Design review of a minibinder against an HTH domain-containing protein

The target was a protein containing a helix-turn-helix (HTH) domain, a fold commonly used to bind DNA.

Target sequence: MGTFISTKGRYAIRFLIDLAEHADEERIPLKDVAERQKISLKYLETFMPSLVKAGLVSGSHGKGGGYSLLRSPSQIMIGTVLRVTEGSIATVACLENGGVECERAAYCKTLPMWRKLDSLITEYLDSVSLQDLIDGTSTEQAPCPFDILPEDSSQL

The starting design was a helical minibinder of 66 residues.

Starting sequence: SDELYEEAFELVRSRFPDASEELARMAVFQNRDIIDVYGEGKMDRDEYIKFFEQEARLFIDWRQSQ

The predicted pose of the binder on its target:
């Protein structure tokens, strides 16, 4: 896996899944998610502002606080979550910010290959909803064309 | 800072002595977000050590199982 997906992206997705699975609760304390998912509470706090600003969750930190989803899990695409938490999900630096960051792009013989790879990854991630992960349907289908290996021996 | 990343690398080397130097560097890089959060003062040291070691172990175990 390249540089565009880190621990932050992975745990943001797990956080959102936890909220979805406990949606019967009006507001879910961040401490409860941290305990269930074995994530540092302070680490979770660092990306809550981005998720709130993106309109994915509502809530507040502090005593009596908690979080809830603002959108249906079927309306939350994984590509969106990763762009919110990672900024860019481009596979190479030349493709960051949706375009050409490399001064040699016009002459780079490998750039068409990287653009195709980036398109395949983006199309896939934008086709996977949070609900798909909860149901397991997208991860149980055909193998990923990129043979991306999990970073963790446990399931996502 | 370079000092935080050097400390993290030394921690991985001590906790996972069978991991290659390259694998230890990869574990540090993969978990750079955690290191940065600690360096910004947003996580106390005990919580940082526990969480960073957990994530480094998961990464190293996964890579060595390939």
């Amino acid at each position: 896996m390249g540089t565009f997906i880190s621990t932050k992206g992975r745990y943001a997705i797990r956080f959102l899944i936890d909220l979805a699975e406990h949606a019967d609760e009006e507001r879910i304390p961040l401490k409860d998610v941290a305990e269930r998912q074995k994530i540092s509470l302070k680490y979770l706090e660092t990306f809550m502002p981005s998720l709130v600003k993106a309109g994915l969750v509502s809530g507040s930190h502090g005593k009596g606080g908690g979080y809830s989803l603002l959108r249906s899990p079927s309306q939350i695409m994984i590509g969106t979550v990763l762009r919110v938490t990672e900024g860019s999900i481009a596979t190479v630096a030349c493709l960051e910010n949706g375009g050409v960051e490399c001064e040699r792009a016009a002459y780079c013989k490998t750039l068409p290959m990287w653009r195709k790879l980036d398109s395949l990854i983006t199309e896939y991630l934008d086709s996977v909803s949070l609900q798909d992960l909860i149901d397991g349907t997208s991860t149980e289908q055909a193998p990923c064309p990129f043979d991306i290996l999990p970073e963790d021996s446990s399931q996502l | 800072s370079d000092e935080l990343y050097e400390e993290a690398f030394e921690l991985v080397r001590s906790r996972f002595p069978d991991a290659s130097e390259e694998l230890a560097r990869m574990a540090v890089f993969q978990n750079r977000d955690i290191i940065d959060v600690y360096g910004e003062g947003k996580m106390d040291r005990d919580e940082y050590i526990k969480f960073f070691e957990q994530e480094a172990r998961l990464f190293i175990d996964w890579r060595q199982s390939q």

The site combined the target's N-terminal loop, a helix bearing T7, K8, R10 and Y11, a loop from K38 to S40, and a helix bearing K42, Y43 and T46. The binder met it with its second and third helices and the loop between them. All structures and binding outcomes here were computed, and none was measured.

The first mutant was V37I/Q54W/E55K. Binder V37 had rested on target Y43 and T46, Q54 had hydrogen-bonded to the target's K38 backbone, and E55 had paired with target R10 while packing and hydrogen-bonding against Y11. Predicted affinity fell sharply, and no reliable complex emerged. A lysine facing the target's arginine may have been repelled, though the added bulk at the other positions could also have hurt.

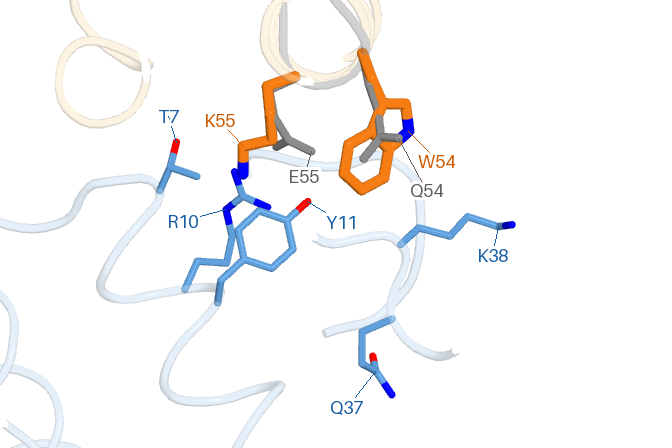
E55K and Q54W laid onto the earlier pose near target R10, Y11 and K38, with old side chains gray, new ones orange and target residues blue. These views use one predicted model apiece and draw its polar contacts as dashes; only those that persist from model to model count as bonds in the text.

In Q30D/M43L, binder Q30 had made a backbone hydrogen bond to target T7, and M43 had lain against target Y43. With these changes, the binder was expected to grip about as tightly as the running best, so neither was kept. Binder D30 added a hydrogen bond to target T3 and a salt bridge to R10, while L43 packed on target K42 and Y43. Binder E55 lost its own bridge to that arginine, suggesting an exchange of partners with little net gain.

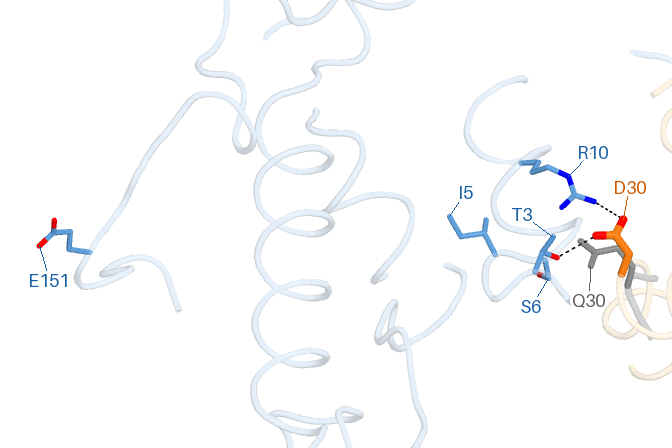
Q30D with target T3, S6 and R10.

R32G/F51M/E55D changed binder R32, which had grazed target T3 and S6; F51, which had nestled among target Y11, I39, S40 and Y43; and E55, the partner of target R10 and Y11. The modelled result was a large loss of binding, with no dependable pose. Glycine may have destabilized the helix, methionine lacked the flat ring, and aspartate had less reach.

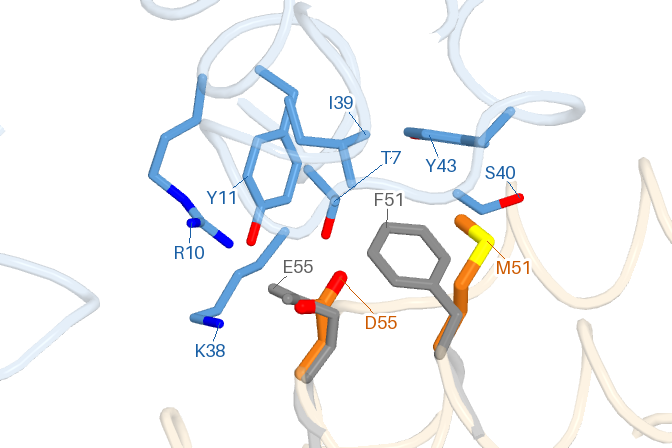
F51M and E55D laid onto the earlier pose near target R10, Y11, I39 and Y43.

Q30S/V37I/M43I altered the binder residues that had touched target T7, Y43 and T46. It greatly weakened predicted affinity, and the binder could not be placed with confidence. Both isoleucines bordered target Y43, so a poor fit against that ring was one possible cause.

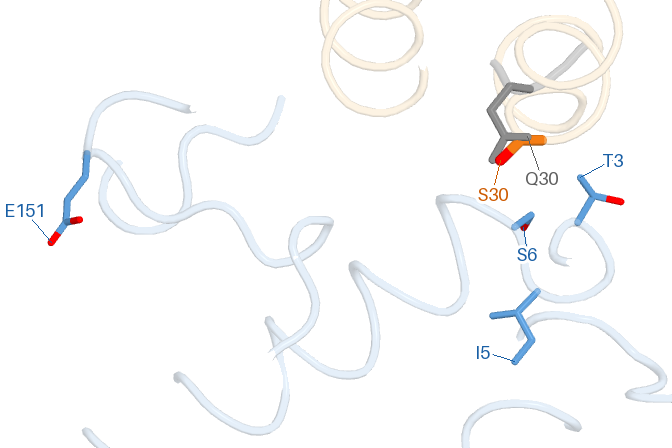
Q30S with target T3, I5 and S6.

L11F/Q30D paired a change at binder L11, which had no lasting target contact, with another at Q30, beside target T7. The computed grip stayed about level with the running best, still the starting design. Binder F11 remained off the interface, and D30 again took over the salt bridge to target R10 from E55, apparently an even trade.

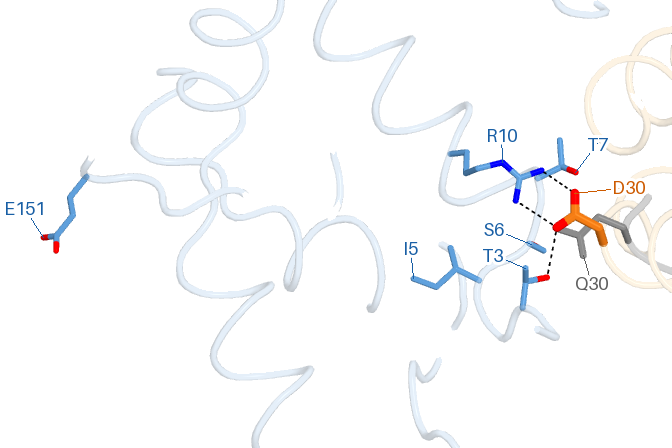
Q30D with target T3, T7 and R10.

F51W/W62Y replaced the binder ring seated among target Y11, I39, S40 and Y43, along with a tryptophan that had only brushed target L149. The prediction was a steep loss of binding, without a credible complex. Since binder W62 had been peripheral, the likelier explanation was that tryptophan fitted poorly into the phenylalanine's space.

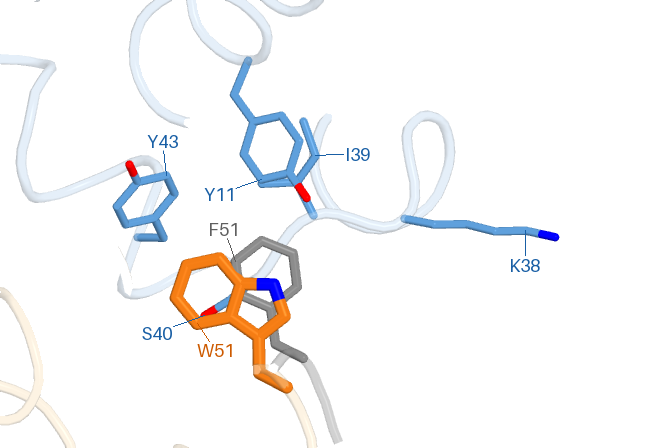
F51W with target Y11, I39, S40 and Y43.

In K42N/M43T/Q54E/F59R, binder K42 had leaned on target T46, M43 on target Y43, and Q54 had bonded to the target's K38 backbone; F59 had no regular partner. Predicted affinity dropped heavily and the pose became uncertain. Threonine offered less nonpolar surface, and glutamate could not donate a hydrogen bond as glutamine could, but no single cause could be separated.

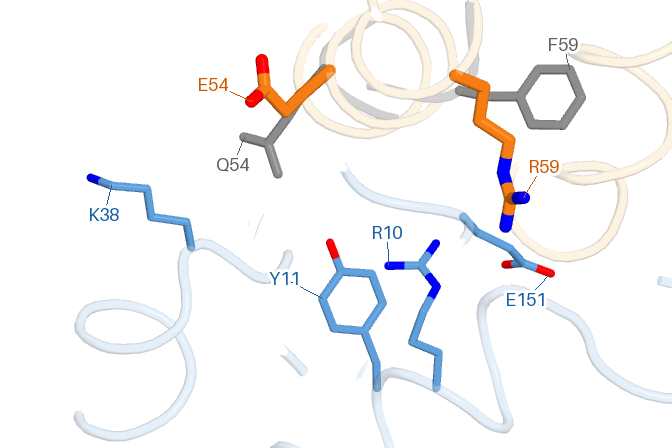
F59R and Q54E laid onto the earlier pose near target R10, Y11 and K38.

E10R/Q30E reversed the charge of binder E10, which lay off the interface, and replaced Q30, whose backbone had bonded to target T7. The mutant was expected to hold about as firmly as the running best and was set aside. The new arginine found no steady partner, and binder E30 only skimmed target G2, T3 and T7, which suggested that neither added anything useful.

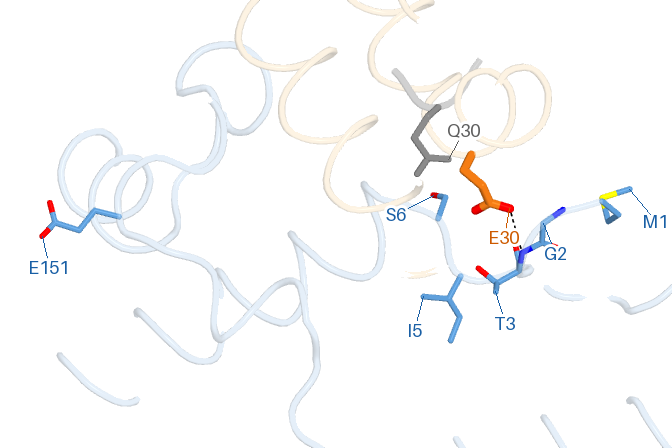
Q30E with target G2, T3 and S6.

E10R/Q30D/N31L changed the same binder positions plus N31, which had hydrogen-bonded to target T7. Predicted binding improved greatly, and this became the running best. Binder D30 bridged to target R10 in place of E55, while L31 made only slight contact with target T7. Nearby, binder R32 gained a hydrogen bond to the target's F4 backbone, and D33 exchanged its bond to the target's K8 backbone for a salt bridge with that lysine. E10R and Q30D had each appeared in neutral mutants, which pointed to N31L or the combination, though leucine was never tested alone. It may have steadied the helix and helped its neighbours settle against the target.

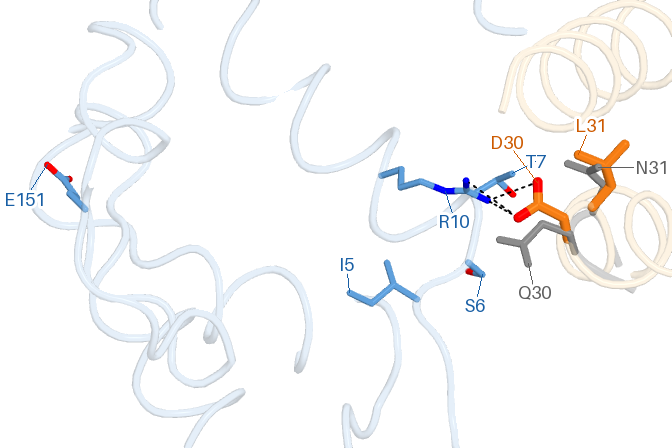
Q30D and N31L with target S6, T7 and R10.

On that background came D30N/R32Y/E47A. Binder D30 had paired with target R10, R32 had bonded to the target's F4 backbone, and E47 had packed and hydrogen-bonded against target S40 and K42. Predicted affinity suffered badly, with no trustworthy pose. Each change removed a charged side chain from the interface, so the losses may have compounded.

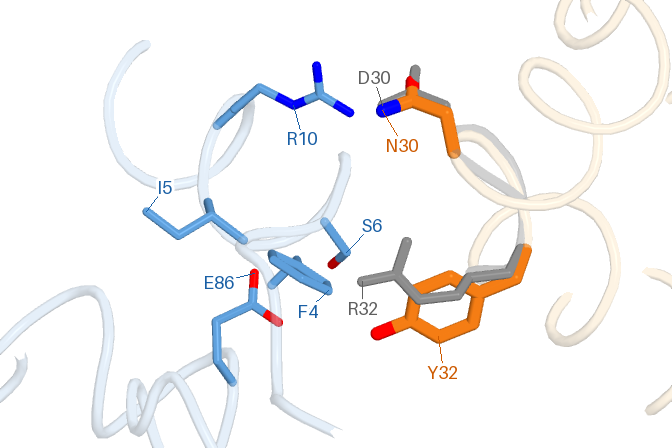
R32Y and D30N laid onto the earlier pose near target F4, S6 and R10.

D30E/D33S/V37D/F51Y changed the binder's partner for target R10, its D33 contacts with target K8 and Y43, its V37 packing on target Y43 and T46, and the F51 ring beside target Y11. The modelled grip was far looser than that of the running best, and the placement was unreliable. Serine could not keep the salt bridge, and putting a carboxylate and a hydroxyl into packed positions was probably costly.

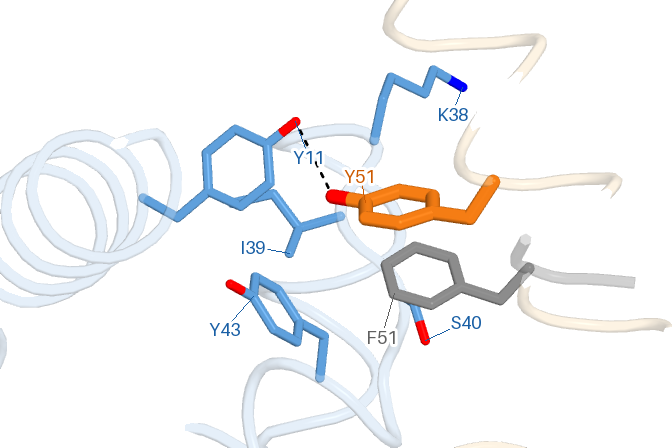
F51Y with target Y11, I39, S40 and Y43.

In M43L/D61E, binder M43 had by now only glanced off target S40, K42 and Y43, and D61 had no persistent contact. The computed result was better binding, and both changes were carried forward. Binder L43 packed on target K42 and Y43, while E61 stayed clear. Leucine plausibly fitted the lysine's aliphatic stem and the tyrosine ring more snugly, although it had brought no gain in Q30D/M43L, so any benefit may have depended on context.

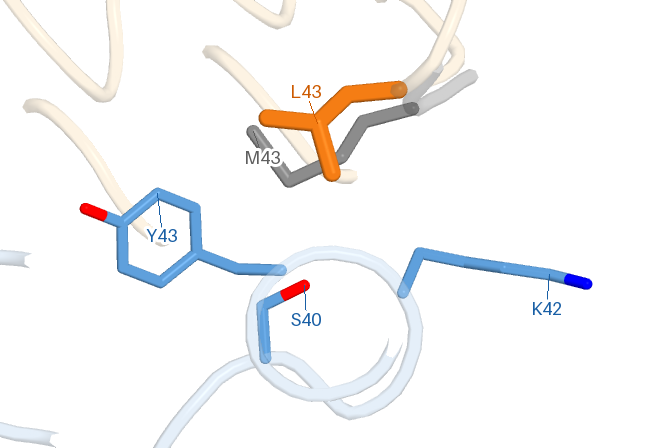
M43L with target S40, K42 and Y43.

I34V/E55K shortened binder I34, which had packed on target T7 and Y43, and reversed the charge of E55, which had packed and hydrogen-bonded against target Y11. Predicted affinity was much weaker, and no convincing complex formed. Valine may have left a gap, and lysine again brought positive charge near target R10.

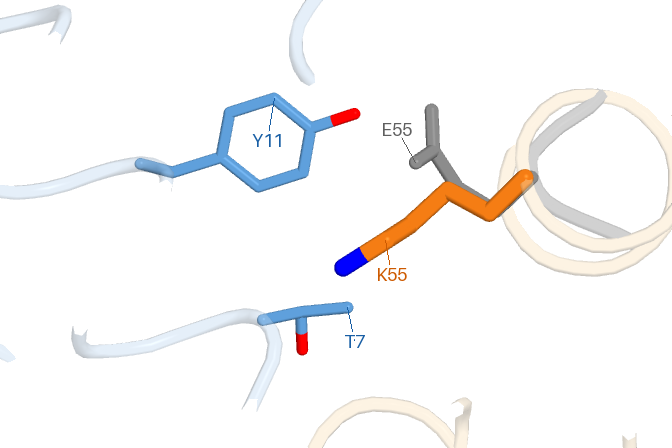
E55K laid onto the earlier pose near target T7 and Y11.

In D2R/R45Y/E47D/Y48F, only binder E47 had touched the target consistently, hydrogen-bonding to S40 and packing on S40 and K42. The mutant was expected to grip more tightly and became the running best. Binder D47 kept only the packing on target K42, the other new residues made no steady contacts, and binder K42 lost its contact with target T46. The contacts did not explain the gain.

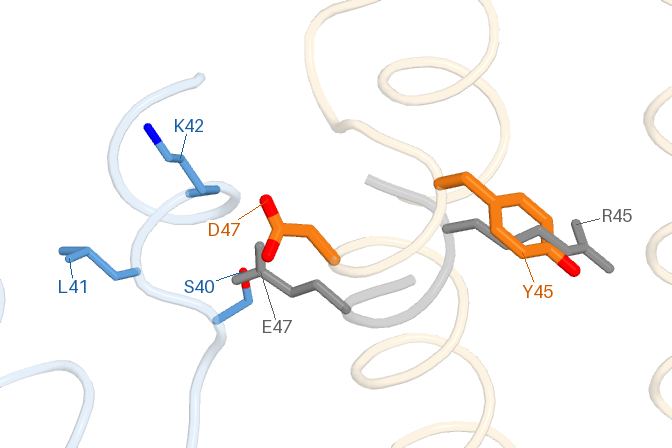
E47D and R45Y with target S40, L41 and K42.

L31I/R32Q/D33Q/Q54D changed binder L31, lightly touching target T7; R32, bonded to the target's T3 and F4 backbone; D33, engaged with target K8 and Y43; and Q54, bonded to the target's K38 backbone. The outcome was a large predicted loss, with the binding mode unresolved. The glutamines could not reproduce the arginine's reach or the aspartate's charge, which may have undone the polar network.

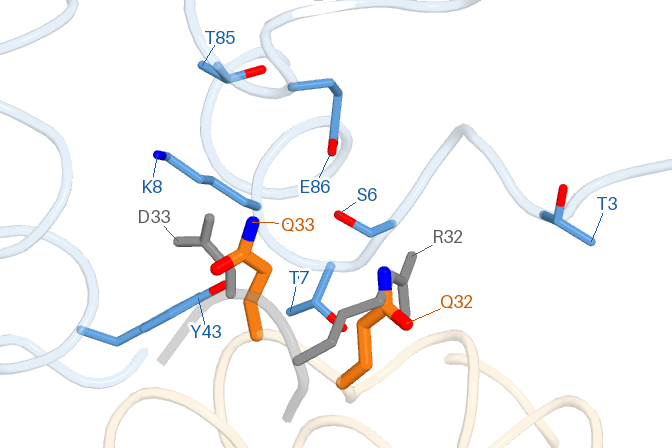
D33Q and R32Q with target T3, S6, K8 and Y43.

R2D/D30E/L31N restored the starting residues at binder position 2, off the interface, and position 31, where leucine had grazed target T7. It also lengthened D30, the partner of target R10. Predicted affinity fell a long way. Yet binder E30 kept the salt bridge, and both its backbone and N31 hydrogen-bonded to target T7, while binder F29 lost its packing on target G2. Extra hydrogen bonds evidently did not ensure a better prediction. The result fitted a preference for leucine at binder position 31, though the other changes may have contributed.

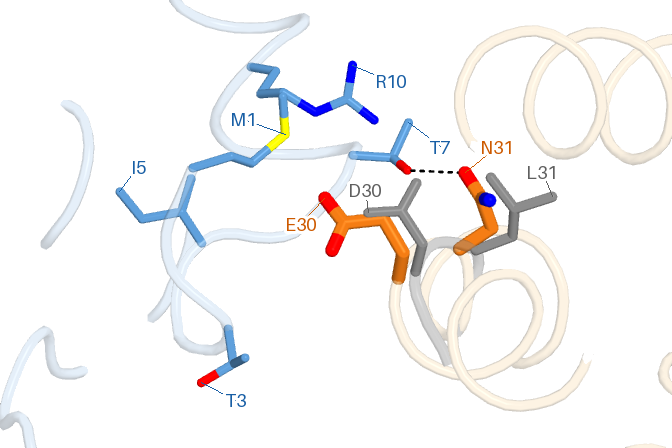
D30E and L31N with target T3, T7 and R10.

In L31K/D33N/L43V/E55D, binder L31 had bordered target T7, D33 had engaged target K8 and Y43, L43 had packed on target K42, and E55 had bonded to target Y11. The computed grip loosened drastically, leaving no secure pose. Removing an acid and adding a lysine probably suited this basic patch poorly, and the shorter valine and aspartate may have fallen short of their partners.

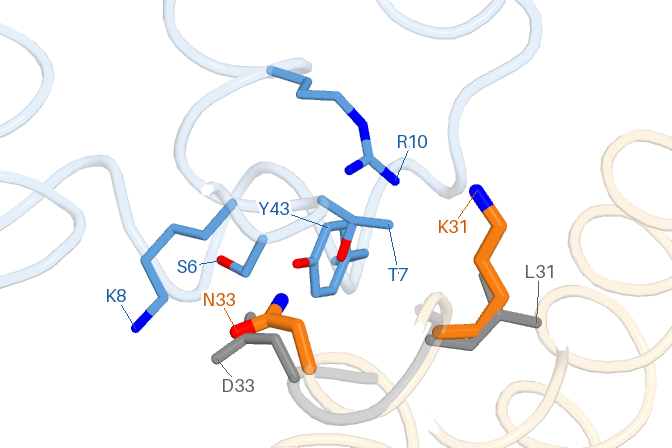
D33N and L31K laid onto the earlier pose near target T7, K8, R10 and Y43.

F29L/D30F/D33W/F51H replaced binder F29, packed on target G2 and T3; the aspartates paired with target R10 and K8; and F51, seated against target Y11, I39, S40 and Y43. The modelled result was a severe loss of binding and an undetermined pose. Bulky rings could form neither salt bridge, and histidine was probably too polar for the phenylalanine's place.

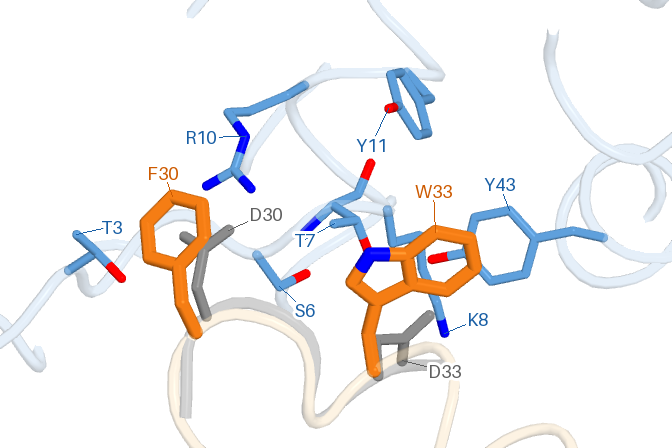
D33W and D30F laid onto the earlier pose near target K8, R10 and Y43.

The best design overall carried D2R/E10R/Q30D/N31L/M43L/R45Y/E47D/Y48F/D61E. It was predicted to bind far better than the start, with a confidently modelled interface.

Final sequence: SRELYEEAFRLVRSRFPDASEELARMAVFDLRDIIDVYGEGKLDYDDFIKFFEQEARLFIEWRQSQ

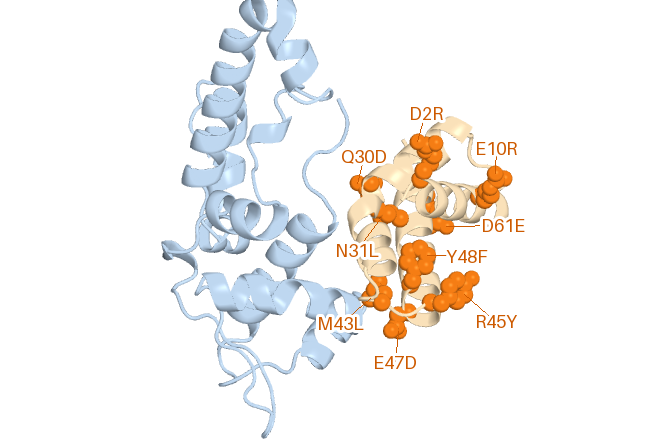
The final complex, with the target pale blue, the binder pale orange and side chains that differ from the start as orange spheres.

The predictions favored short acids at binder positions 30 and 33, facing target R10 and K8, with leucine at 31 and an arginine at 32 reaching the target's N-terminal backbone. They favored nonpolar packing around target Y43 from binder I34, V37 and F51, with that phenylalanine also covering target Y11, I39 and S40. At the edges, binder F29 lay on target G2 and T3, binder L43 and D47 met target K42, binder Q54 bonded to the target's K38 backbone, and binder E55 held target Y11.

Every mutant that replaced binder R32, D33, I34, V37, F51, Q54 or E55 was predicted to bind far worse, although each carried other changes too. On that evidence, the predictions argued against removing the acids or adding lysines near target K8 and R10, resizing or polarizing the side chains packed on target Y43, and giving up leucine at binder position 31 for a hydrogen bond to target T7.